Reading an antibody interface on a histidine phosphatase, mutation by mutation

The target is a histidine phosphatase family protein from Micromonosporaceae: MARTLLYLVRHGEQDPALGHSTDGGLSERGRRQADRLGRRLADDVLDHAPQPDEDAVGLRAAVDHFGADSAEDRYELVVTHNFVIGWFVRHVLDAPTWRWMSLNQENCGLTIVRWDTNRPPALVCFNDIGHL
The binder is an antibody Fv, a heavy and a light variable domain, and it starts as: VH: DVQLQESGPSLVKPSQTLSLTCSVTGDSISSDPWSWIRKFPGNRLEYMGFVSDDGYILYNPSLKSRISITRDTSKNQYYLDLNSVTTEDTATYYCANFLLDYWGQGTLVTVSA VL: DIVLTQSPATLSVTPGNSVSLSCRASQSEDGPVHWYQQKSHESPRLLIKYVSQRESGIPSRFSGSGSGTDFTLSINSVETEDFGMYFCQQMGFTLSTFGGGTKLEIK

Predicted complex (target, then binder):
Amino acid sequence: MARTLLYLVRHGEQDPALGHSTDGGLSERGRRQADRLGRRLADDVLDHAPQPDEDAVGLRAAVDHFGADSAEDRYELVVTHNFVIGWFVRHVLDAPTWRWMSLNQENCGLTIVRWDTNRPPALVCFNDIGHL
Amino acid sequence: DVQLQESGPSLVKPSQTLSLTCSVTGDSISSDPWSWIRKFPGNRLEYMGFVSDDGYILYNPSLKSRISITRDTSKNQYYLDLNSVTTEDTATYYCANFLLDYWGQGTLVTVSA
Amino acid sequence: DIVLTQSPATLSVTPGNSVSLSCRASQSEDGPVHWYQQKSHESPRLLIKYVSQRESGIPSRFSGSGSGTDFTLSINSVETEDFGMYFCQQMGFTLSTFGGGTKLEIK
Repeated sequence: MARTLLYLVRHGEQDPALGHSTDGGLSERGRRQADRLGRRLADDVLDHAPQPDEDAVGLRAAVDHFGADSAEDRYELVVTHNFVIGWFVRHVLDAPTWRWMSLNQENCGLTIVRWDTNRPPALVCFNDIGHL
Repeated sequence: DVQLQESGPSLVKPSQTLSLTCSVTGDSISSDPWSWIRKFPGNRLEYMGFVSDDGYILYNPSLKSRISITRDTSKNQYYLDLNSVTTEDTATYYCANFLLDYWGQGTLVTVSA
Repeated sequence: DIVLTQSPATLSVTPGNSVSLSCRASQSEDGPVHWYQQKSHESPRLLIKYVSQRESGIPSRFSGSGSGTDFTLSINSVETEDFGMYFCQQMGFTLSTFGGGTKLEIK
């Protein structure tokens, strides 16, 4: 029986002065947040995965991808945005789709979702900021 | 109060890129998600996409190959680029916040040779 | 994806009468449904949010109801200022969808 653990992390605080990119660079505080998260995760063996594509098809495909049965255990890390993490958690809880608006997490907060073969998905933790 | 104002050309030739700017006053664009919507002749509204408060962008799948939404937080502006336009892209373009309770005045863009 | 079908496309009414405008979703979603009014040469104006909550400043003659796939905007005693286009909108996760609109016009 294979298990997938998906670590969802909201990126660190952004510097509002860093222009017109989609993500901008991190503030000094954001860099400290990222460093603390890295120390928190230092002993975990995680495969880094890209965040979902920029449309609803990509978001649905990402959920299906991580939730698909696997022959072996998977441990994956996605660094992404508040919005995307809310979508995953909403899906795991089978809440109404708009309820992602009710799910908020801090910069570099840690959320963990788990899929086990033949079991409902589980929310292991949400917005854990114990490392900050 | 939040106010939004669209600016850009009113006439664009086919195959060119339509580029619009939304200037936001009364709030920071880093504090809310912001949207582009268009209204075609015949009164059909189409939601084009948004940029989130932390910079995540999501596009309408029908436009994904041609659309780009960007922002400049230092100018408190966000932008729409629509590539390879045709006459079917003639519409009034609106900027709005994510919840669609604040709208710009709208700007008519005509795509014509 | 969700398609919102508004009916009727045009509704002719004498001021003082009451009307109901229909919005039907192609799938049952639990997302909020909002209603907008758009008069000629104006931007859309939010009337009703979350199915039944009037926006601040909206007259009490406007009300909303519905659930599942069927939603209704009711206007009691239509006034001349109410003529124009009405759109429903459903918020999903990221894809907002608009109905095709109902034109409310004087009979």

Every structure and every outcome here is a model's prediction; nothing has been measured. Residues are numbered sequentially along each chain shown, so antibody numbers may differ from standard schemes.

The site mixes several kinds of surface. Trp87, Trp98, Trp100, Phe83 and Met101 offer broad nonpolar faces. Around them lie the positive Arg10 and Arg60, the negative Glu54 and Asp55, and the polar His11, Gln14 and His81. In the starting model, heavy CDR-H2 covers much of this ground: heavy Phe50 sits against target Phe83, and heavy Asp54 forms a salt bridge with target Arg10. On the light chain, Phe93 in CDR-L3 rests on Trp87 and Trp100, while Asp30 and Pro32 in CDR-L1 lie near Trp98.

The first mutant changes two light-chain residues, Gly31 to Ile in CDR-L1 and Thr94 to Asp in CDR-L3. It is thought to leave this binder better able to bind the target, so it becomes the running best. The direct contacts hardly account for that: residue 31 only grazes Trp98 before and after, and residue 94 goes from light touches on Ala56 and Leu59 to one on Ala56. Elsewhere, heavy Tyr56 gains a hydrogen bond to the backbone of target Glu54 and packing on Trp100, while light Phe93 loses a backbone hydrogen bond to Trp100.

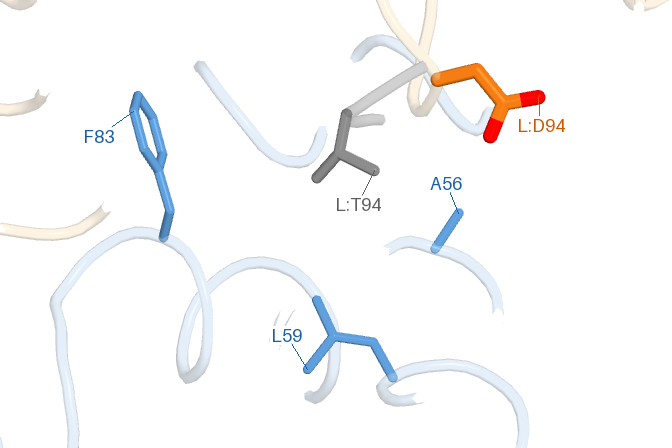
Light Thr94 to Asp, with the old side chain in gray, the new one in orange and target Ala56, Leu59 and Phe83 in blue. These views use one predicted model apiece and draw its polar contacts as dashes; only those that persist from model to model count as bonds in the text.

Next come heavy Phe50 to Ser, heavy Gly55 to Asp and light Phe93 to Lys. For this mutant the model output is severely impaired binding, and the running best stays. Before the change, heavy Phe50 packs on Phe83, and light Phe93 covers Ala56, Leu59, Trp87 and Trp100. The mutant cannot be placed reliably, so its new contacts are unreadable. Losing two aromatic rings from a nonpolar surface probably hurts, though the three mutations cannot be separated.

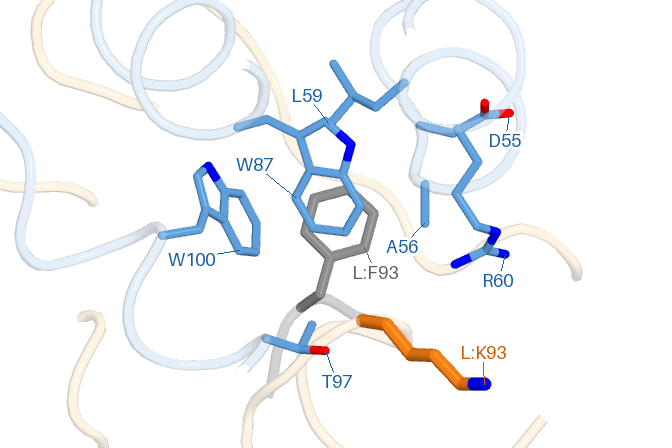
Light Phe93 to Lys, near target Asp55, Ala56, Leu59, Arg60, Trp87, Thr97 and Trp100.

The next entry is heavy Leu58 to Phe with heavy Phe98 to Tyr; relative to the running best, predicted binding deteriorates, and neither mutation is kept. Leu58, in CDR-H2, had packed on Asp55 and Trp100, and Phe58 packs on Asp55 and Ala56 instead. In CDR-H3, Phe98 had touched Phe83 and Met101, but Tyr98 keeps only Met101. Perhaps the added hydroxyl is unwelcome beside such nonpolar neighbors. Heavy Asp53 also loses its salt bridge with Arg10, and either mutation could be involved.

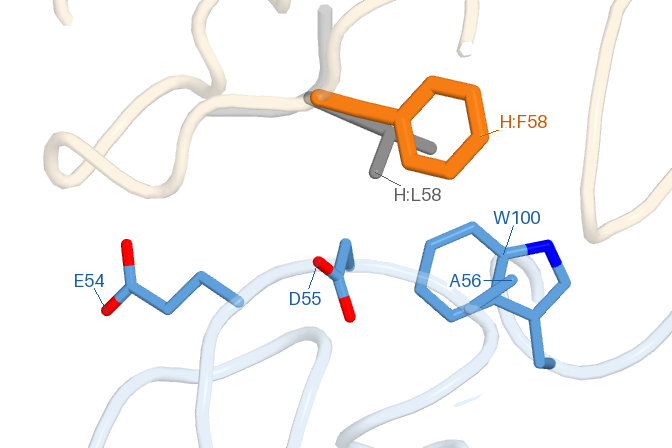
Heavy Leu58 to Phe, with target Glu54, Asp55, Ala56 and Trp100.

Heavy Gly55 to His, heavy Ile57 to Gln and light Gly92 to Tyr are tried together. This mutant is thought to leave the binder far less able to bind the target, and it is dropped. His55 now packs on Thr22, Gln57 brushes Glu54, and Tyr92 lightly meets Arg60 and Thr97 rather than Trp98 and Trp100. Meanwhile heavy Asp54 loses its packing on Arg10 and a backbone hydrogen bond to His11, and heavy Tyr56 loses its bond to the Glu54 backbone. Large side chains in place of two glycines may crowd these loops.

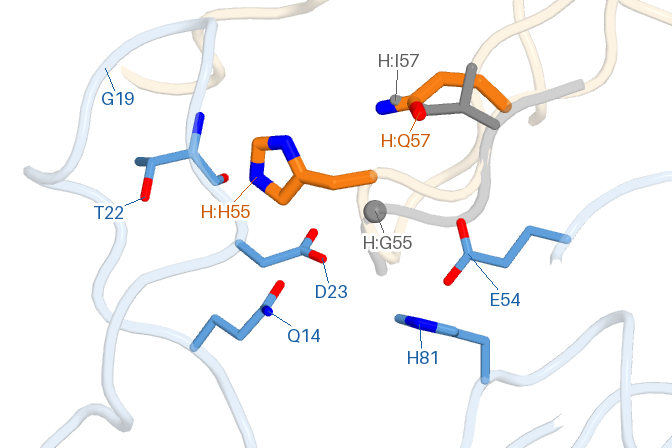
Heavy Gly55 to His and heavy Ile57 to Gln, with target Gln14, Gly19, Thr22, Asp23, Glu54 and His81.

Heavy Ile57 to Thr and light Gly92 to Leu revisit two of those positions. Here the model output is essentially unaltered binding, so the running best is left as it was. Ile57 had no steady contact with the target, and Thr57 only grazes Glu54. Gly92 had lightly touched Trp98 and Trp100, and Leu92 keeps just the touch on Trp100. Neither residue carries much of the interface before or after, which probably explains the small effect.

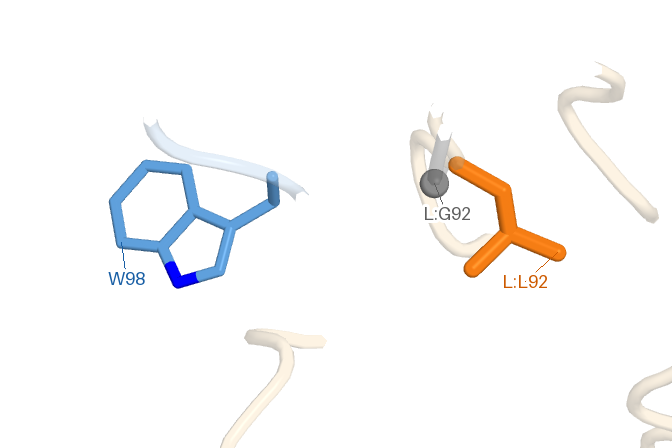
Light Gly92 to Leu, beside target Trp98.

The next entry is heavy Tyr56 to Gly, heavy Leu58 to Ile and light Phe93 to Met; relative to the running best, predicted binding deteriorates, and the mutant is set aside. Met93 keeps the packing of Phe93 on Ala56, Leu59, Trp87 and Trp100. The larger loss is at Tyr56, which had packed on Glu54, His81, Phe83, Val84 and Trp100 and bonded to the Glu54 backbone; Gly56 merely grazes Glu54 and His81. Having no side chain to fill that space is a likely cost, but the other two mutations may contribute.

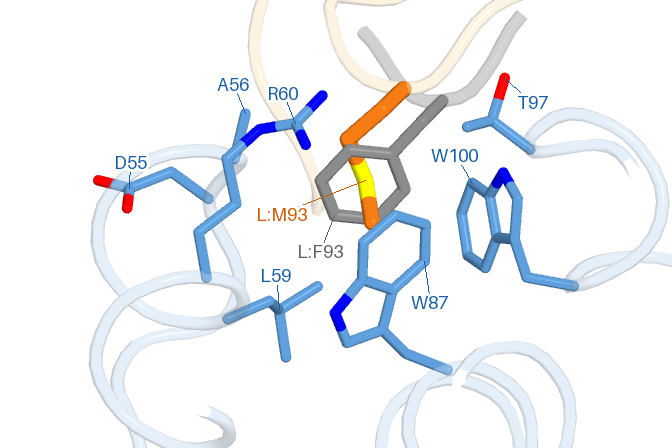
Light Phe93 to Met, with target Asp55, Ala56, Leu59, Arg60, Trp87, Thr97 and Trp100.

Now heavy Pro33 to Gly, in CDR-H1, joins heavy Ser52 to Asp and light Met91 to His. The mutant is thought to leave the binder far less able to bind the target, and the running best stands. Pro33 and Ser52 had both packed on Phe83, and Met91 on Met101. No dependable placement is predicted for the mutant, so its contacts cannot be compared. One plausible problem is Asp52, which would put a negative charge close to a nonpolar ring.

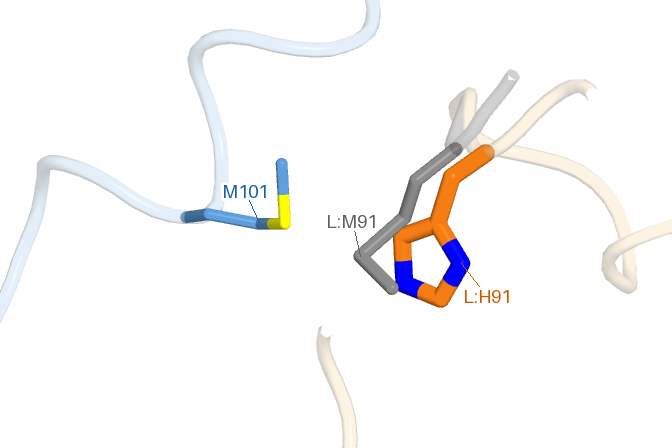
Light Met91 to His, beside target Met101.

Heavy Pro33 to Ser, heavy Ile57 to Leu and heavy Leu58 to Gln follow. For this trio the model output is improved binding, and it becomes the running best. Contacts do not explain the gain: Ser33 only grazes Phe83, Leu57 still has no steady partner, and Gln58 gives up packing on Asp55 and Trp100 for a light touch on Trp100. The one listed addition is a backbone hydrogen bond from heavy Asp54 to Gln14. Which of the three mutations helps is unknown.

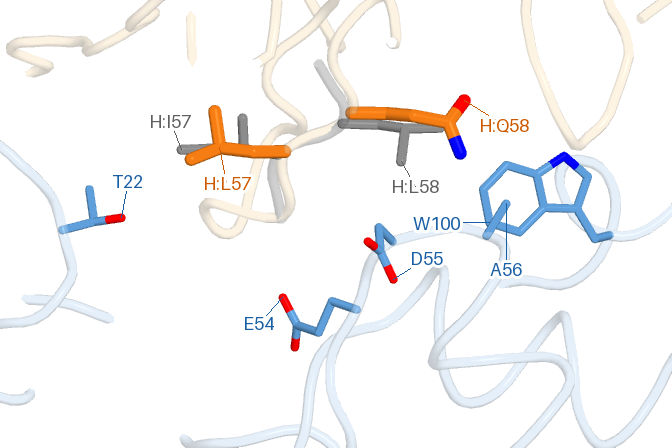
Heavy Leu58 to Gln and heavy Ile57 to Leu, with target Thr22, Glu54, Asp55, Ala56 and Trp100.

The next entry is heavy Phe50 to Gly with heavy Ser52 to Arg; relative to the running best, predicted binding deteriorates, and both mutations are discarded. Gly50 has no steady target contact where Phe50 had packed on Phe83, whereas Arg52 still packs there. The whole binder shifts on the target, and heavy Asp53 loses its salt bridge with Arg10. New packing by heavy Phe98 on Trp100, and by light Phe93 and Asp94 on Asp55, does not make up for this. The missing aromatic ring is a reasonable suspect, not a proven one.

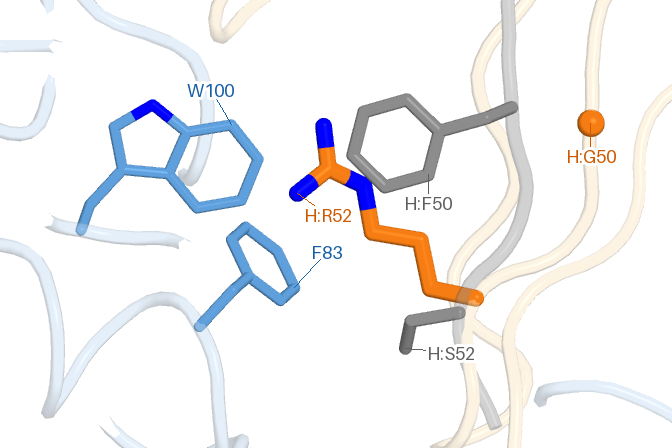
Heavy Ser52 to Arg and heavy Phe50 to Gly, with target Phe83 and Trp100.

Heavy Asp54 to Glu, heavy Tyr56 to Ser and light Met91 to Trp are made together. This mutant is thought to leave the binder far less able to bind the target, so it is not carried forward. Asp54 had been the busiest polar residue, with a salt bridge to Arg10, backbone hydrogen bonds to His11, Gln14 and His81, and a side-chain bond to the Asn82 backbone. The mutant has no trustworthy pose. Glu keeps the charge but is longer, and Ser is much smaller than Tyr, so poor fit at either position is possible.

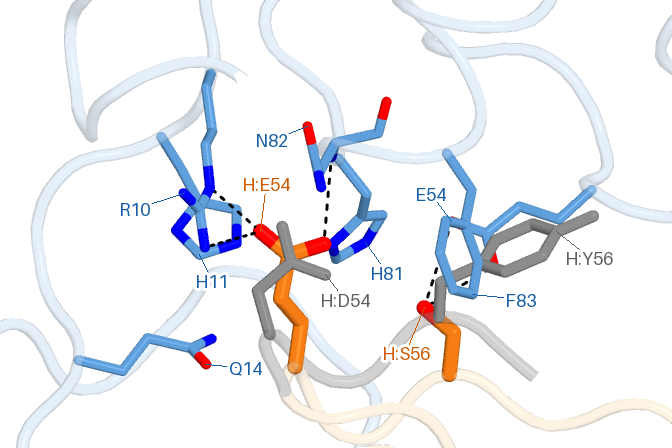
Heavy Asp54 to Glu and heavy Tyr56 to Ser, with target Arg10, His11, Gln14, Glu54, His81, Asn82 and Phe83.

Heavy Asp53 to Glu, light Asp30 to Met and light Met91 to Tyr come next. The model output is impaired binding, and the running best is unchanged. Asp53 had a salt bridge with Arg10, while Glu53 only brushes Arg10, Gln14 and Asn82; the same charge on a longer side chain seems not to substitute. Asp30 had packed on Pro96 and made a backbone hydrogen bond to Trp98, and Met30 keeps only faint touches on both. Tyr91 still packs on Met101. The blame cannot be divided among the three.

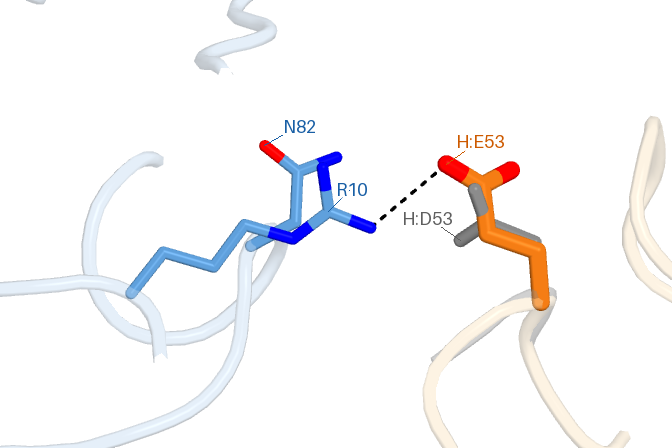
Heavy Asp53 to Glu, with target Arg10 and Asn82.

The next entry is heavy Ser52 to Arg, heavy Asp54 to Ser and light Gly92 to Glu; relative to the running best, predicted binding deteriorates sharply, and the mutant is rejected. Arg52 gains a salt bridge and a backbone-directed hydrogen bond with target Glu54, plus packing on Trp100. Ser54, however, has lost the negative charge that paired with Arg10, and keeps only packing on His81 and a hydrogen bond to target Glu54. Glu92 barely meets Thr97. The pose shifts, and heavy Phe50 leaves Phe83. Losing the Arg10 pairing probably matters, but it is not isolated.

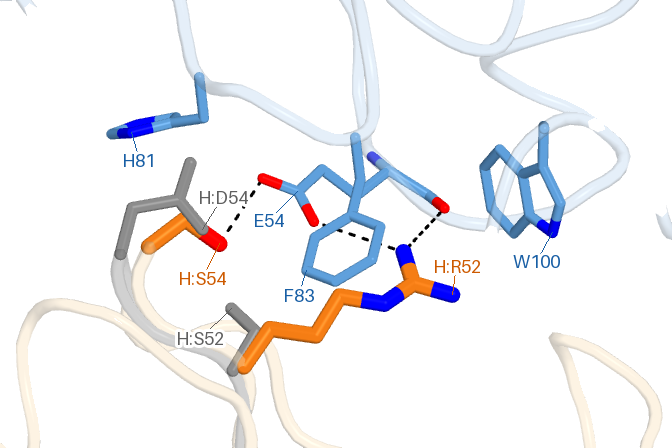
Heavy Asp54 to Ser and heavy Ser52 to Arg, the old binder laid onto the new pose, with target Glu54, His81, Phe83 and Trp100.

Two CDR-L3 mutations follow, light Met91 to Trp and light Asp94 to Asn. Together they are thought to leave the binder less able to bind the target, and neither is kept. Trp91 still packs on Met101, as Met91 did. Asp94 had formed a salt bridge with Arg60, but Asn94, with no charge, packs on Ala56 instead. That lost charge pairing is the simplest reading, though the bulk of Trp91 may also count.

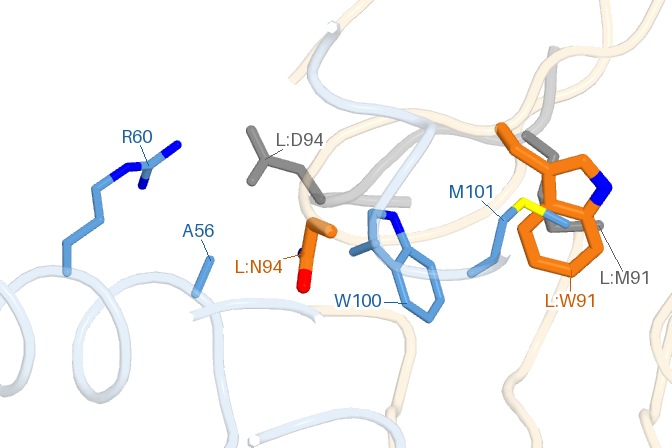
Light Met91 to Trp and light Asp94 to Asn, with target Ala56, Arg60, Trp100 and Met101.

Heavy Phe50 to Leu is paired with light Pro32 to Val. The model output is impaired binding, and the running best holds. Leu50 is nonpolar but smaller and not aromatic, and it only grazes Phe83 where Phe50 had packed. Val32 still packs on Trp98, yet neighboring Asp30 loses its backbone hydrogen bond to Trp98 and Ile31 its packing there. Either side of the interface could account for the decline.

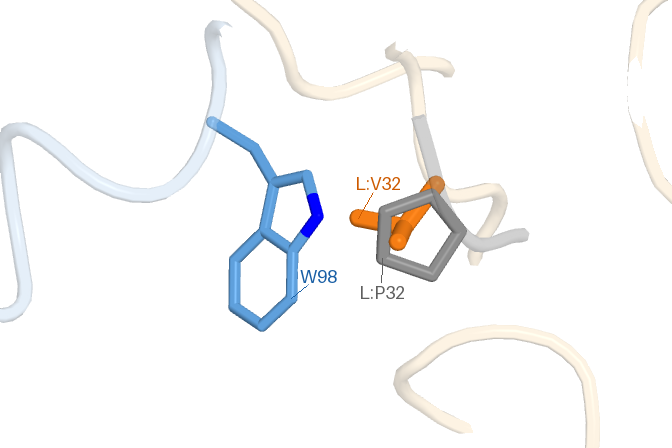
Light Pro32 to Val, beside target Trp98.

The next entry is heavy Ser33 to Met with heavy Tyr56 to Ser; relative to the running best, predicted binding deteriorates sharply, and both mutations are dropped. Met33 packs on Trp100, but Ser56 keeps only His81 from the wide set of contacts Tyr56 had made, including the bond to the Glu54 backbone. Heavy Ser52 and Phe98 also lose their packing on Phe83. Ser is probably too small to replace the tyrosine ring, while the effect of Met33 remains unclear.

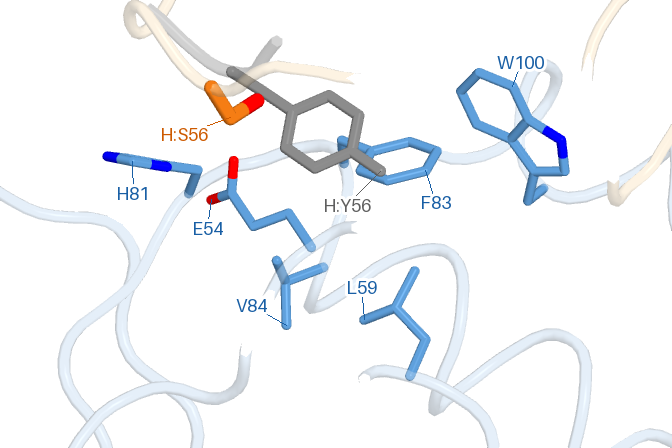
Heavy Tyr56 to Ser, with target Glu54, Leu59, His81, Phe83, Val84 and Trp100.

Light Gly92 to Thr and light Phe93 to Gly are tested side by side. This mutant is thought to leave the binder less able to bind the target, so the running best remains. Thr92 now packs on Trp98. Phe93 had packed on Ala56, Leu59, Arg60, Trp87 and Trp100, and Gly93 is left with glancing touches. Removing a large aromatic side chain from this nonpolar patch is the likelier cause, if not a separately tested one.

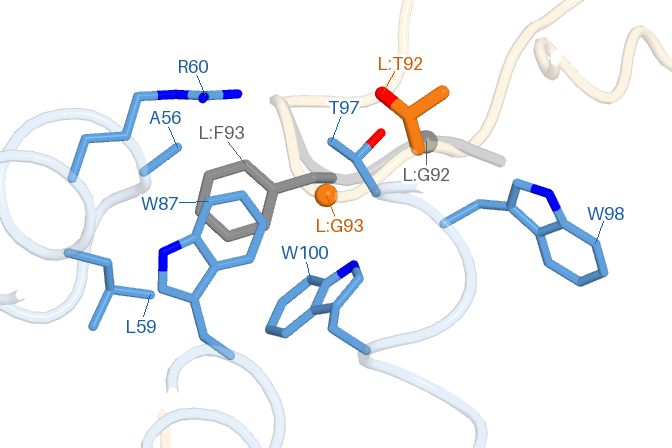
Light Phe93 to Gly and light Gly92 to Thr, with target Ala56, Leu59, Arg60, Trp87, Thr97, Trp98 and Trp100.

Heavy Leu99 to Phe, in CDR-H3, is combined with light Tyr50 to Phe, in CDR-L2. The model output is practically unaltered binding, and the running best is retained. Phe99 packs on Met101 as Leu99 did, and Phe50 packs on Trp98 as Tyr50 did. Both replacements stay nonpolar or aromatic at the contact, which fits the small effect. Heavy Asp54 does lose its backbone hydrogen bond to His81, while heavy Gln58 gains packing on Trp100.

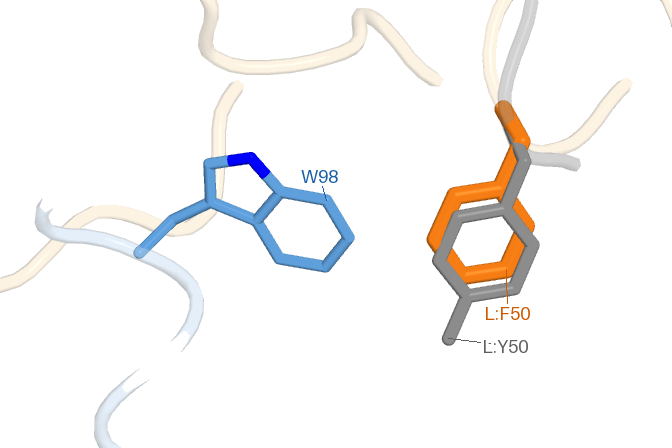
Light Tyr50 to Phe, beside target Trp98.

The overall best is therefore the starting antibody with heavy Pro33 to Ser, Ile57 to Leu and Leu58 to Gln, and light Gly31 to Ile and Thr94 to Asp. It is predicted to bind far better than the start, with only moderate confidence in its modelled interface. Its sequence is: VH: DVQLQESGPSLVKPSQTLSLTCSVTGDSISSDSWSWIRKFPGNRLEYMGFVSDDGYLQYNPSLKSRISITRDTSKNQYYLDLNSVTTEDTATYYCANFLLDYWGQGTLVTVSA VL: DIVLTQSPATLSVTPGNSVSLSCRASQSEDIPVHWYQQKSHESPRLLIKYVSQRESGIPSRFSGSGSGTDFTLSINSVETEDFGMYFCQQMGFDLSTFGGGTKLEIK

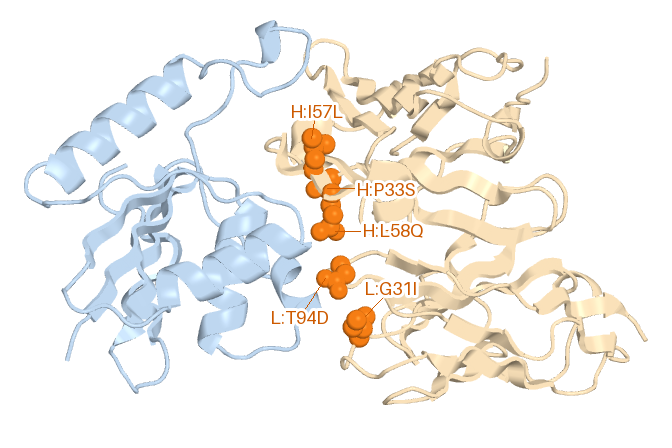
The whole final complex, with the target in pale blue, the binder in pale orange and the side chains that differ from the start as orange spheres.

What does this target want from a binder? The predictions favor an aromatic residue at heavy 50, facing Phe83: Ser, Gly and Leu all appear in weaker mutants. They favor Tyr at heavy 56, where Gly and Ser give up most of a broad contact, and Phe at light 93, against Trp87 and Trp100. Met at light 93 keeps the contacts, so its part in a weaker mutant is uncertain.

Charge matters as well. Heavy Asp53 and Asp54 face Arg10, and mutants with the longer Glu at either position, or with Ser at 54, fare worse. Light Asp94 suits Arg60, and its exchange for Asn coincides with a loss. The predictions also favor keeping small Ser at heavy 52, since Asp and Arg there appear only in weaker mutants, and keeping Met at light 91, where His, Trp and Tyr do no better.

Some positions are more forgiving. Heavy 57 accepts Thr or Leu in mutants that hold steady or improve, and heavy 99 and light 50 tolerate Phe. Heavy 58 does well as Gln alongside two other mutations. Light Gly92 tolerates Leu, but Tyr, Glu and Thr each occur in weaker mutants. Almost every mutant combined several mutations, so these preferences are best treated as leads for single-mutation tests, and then for experiment.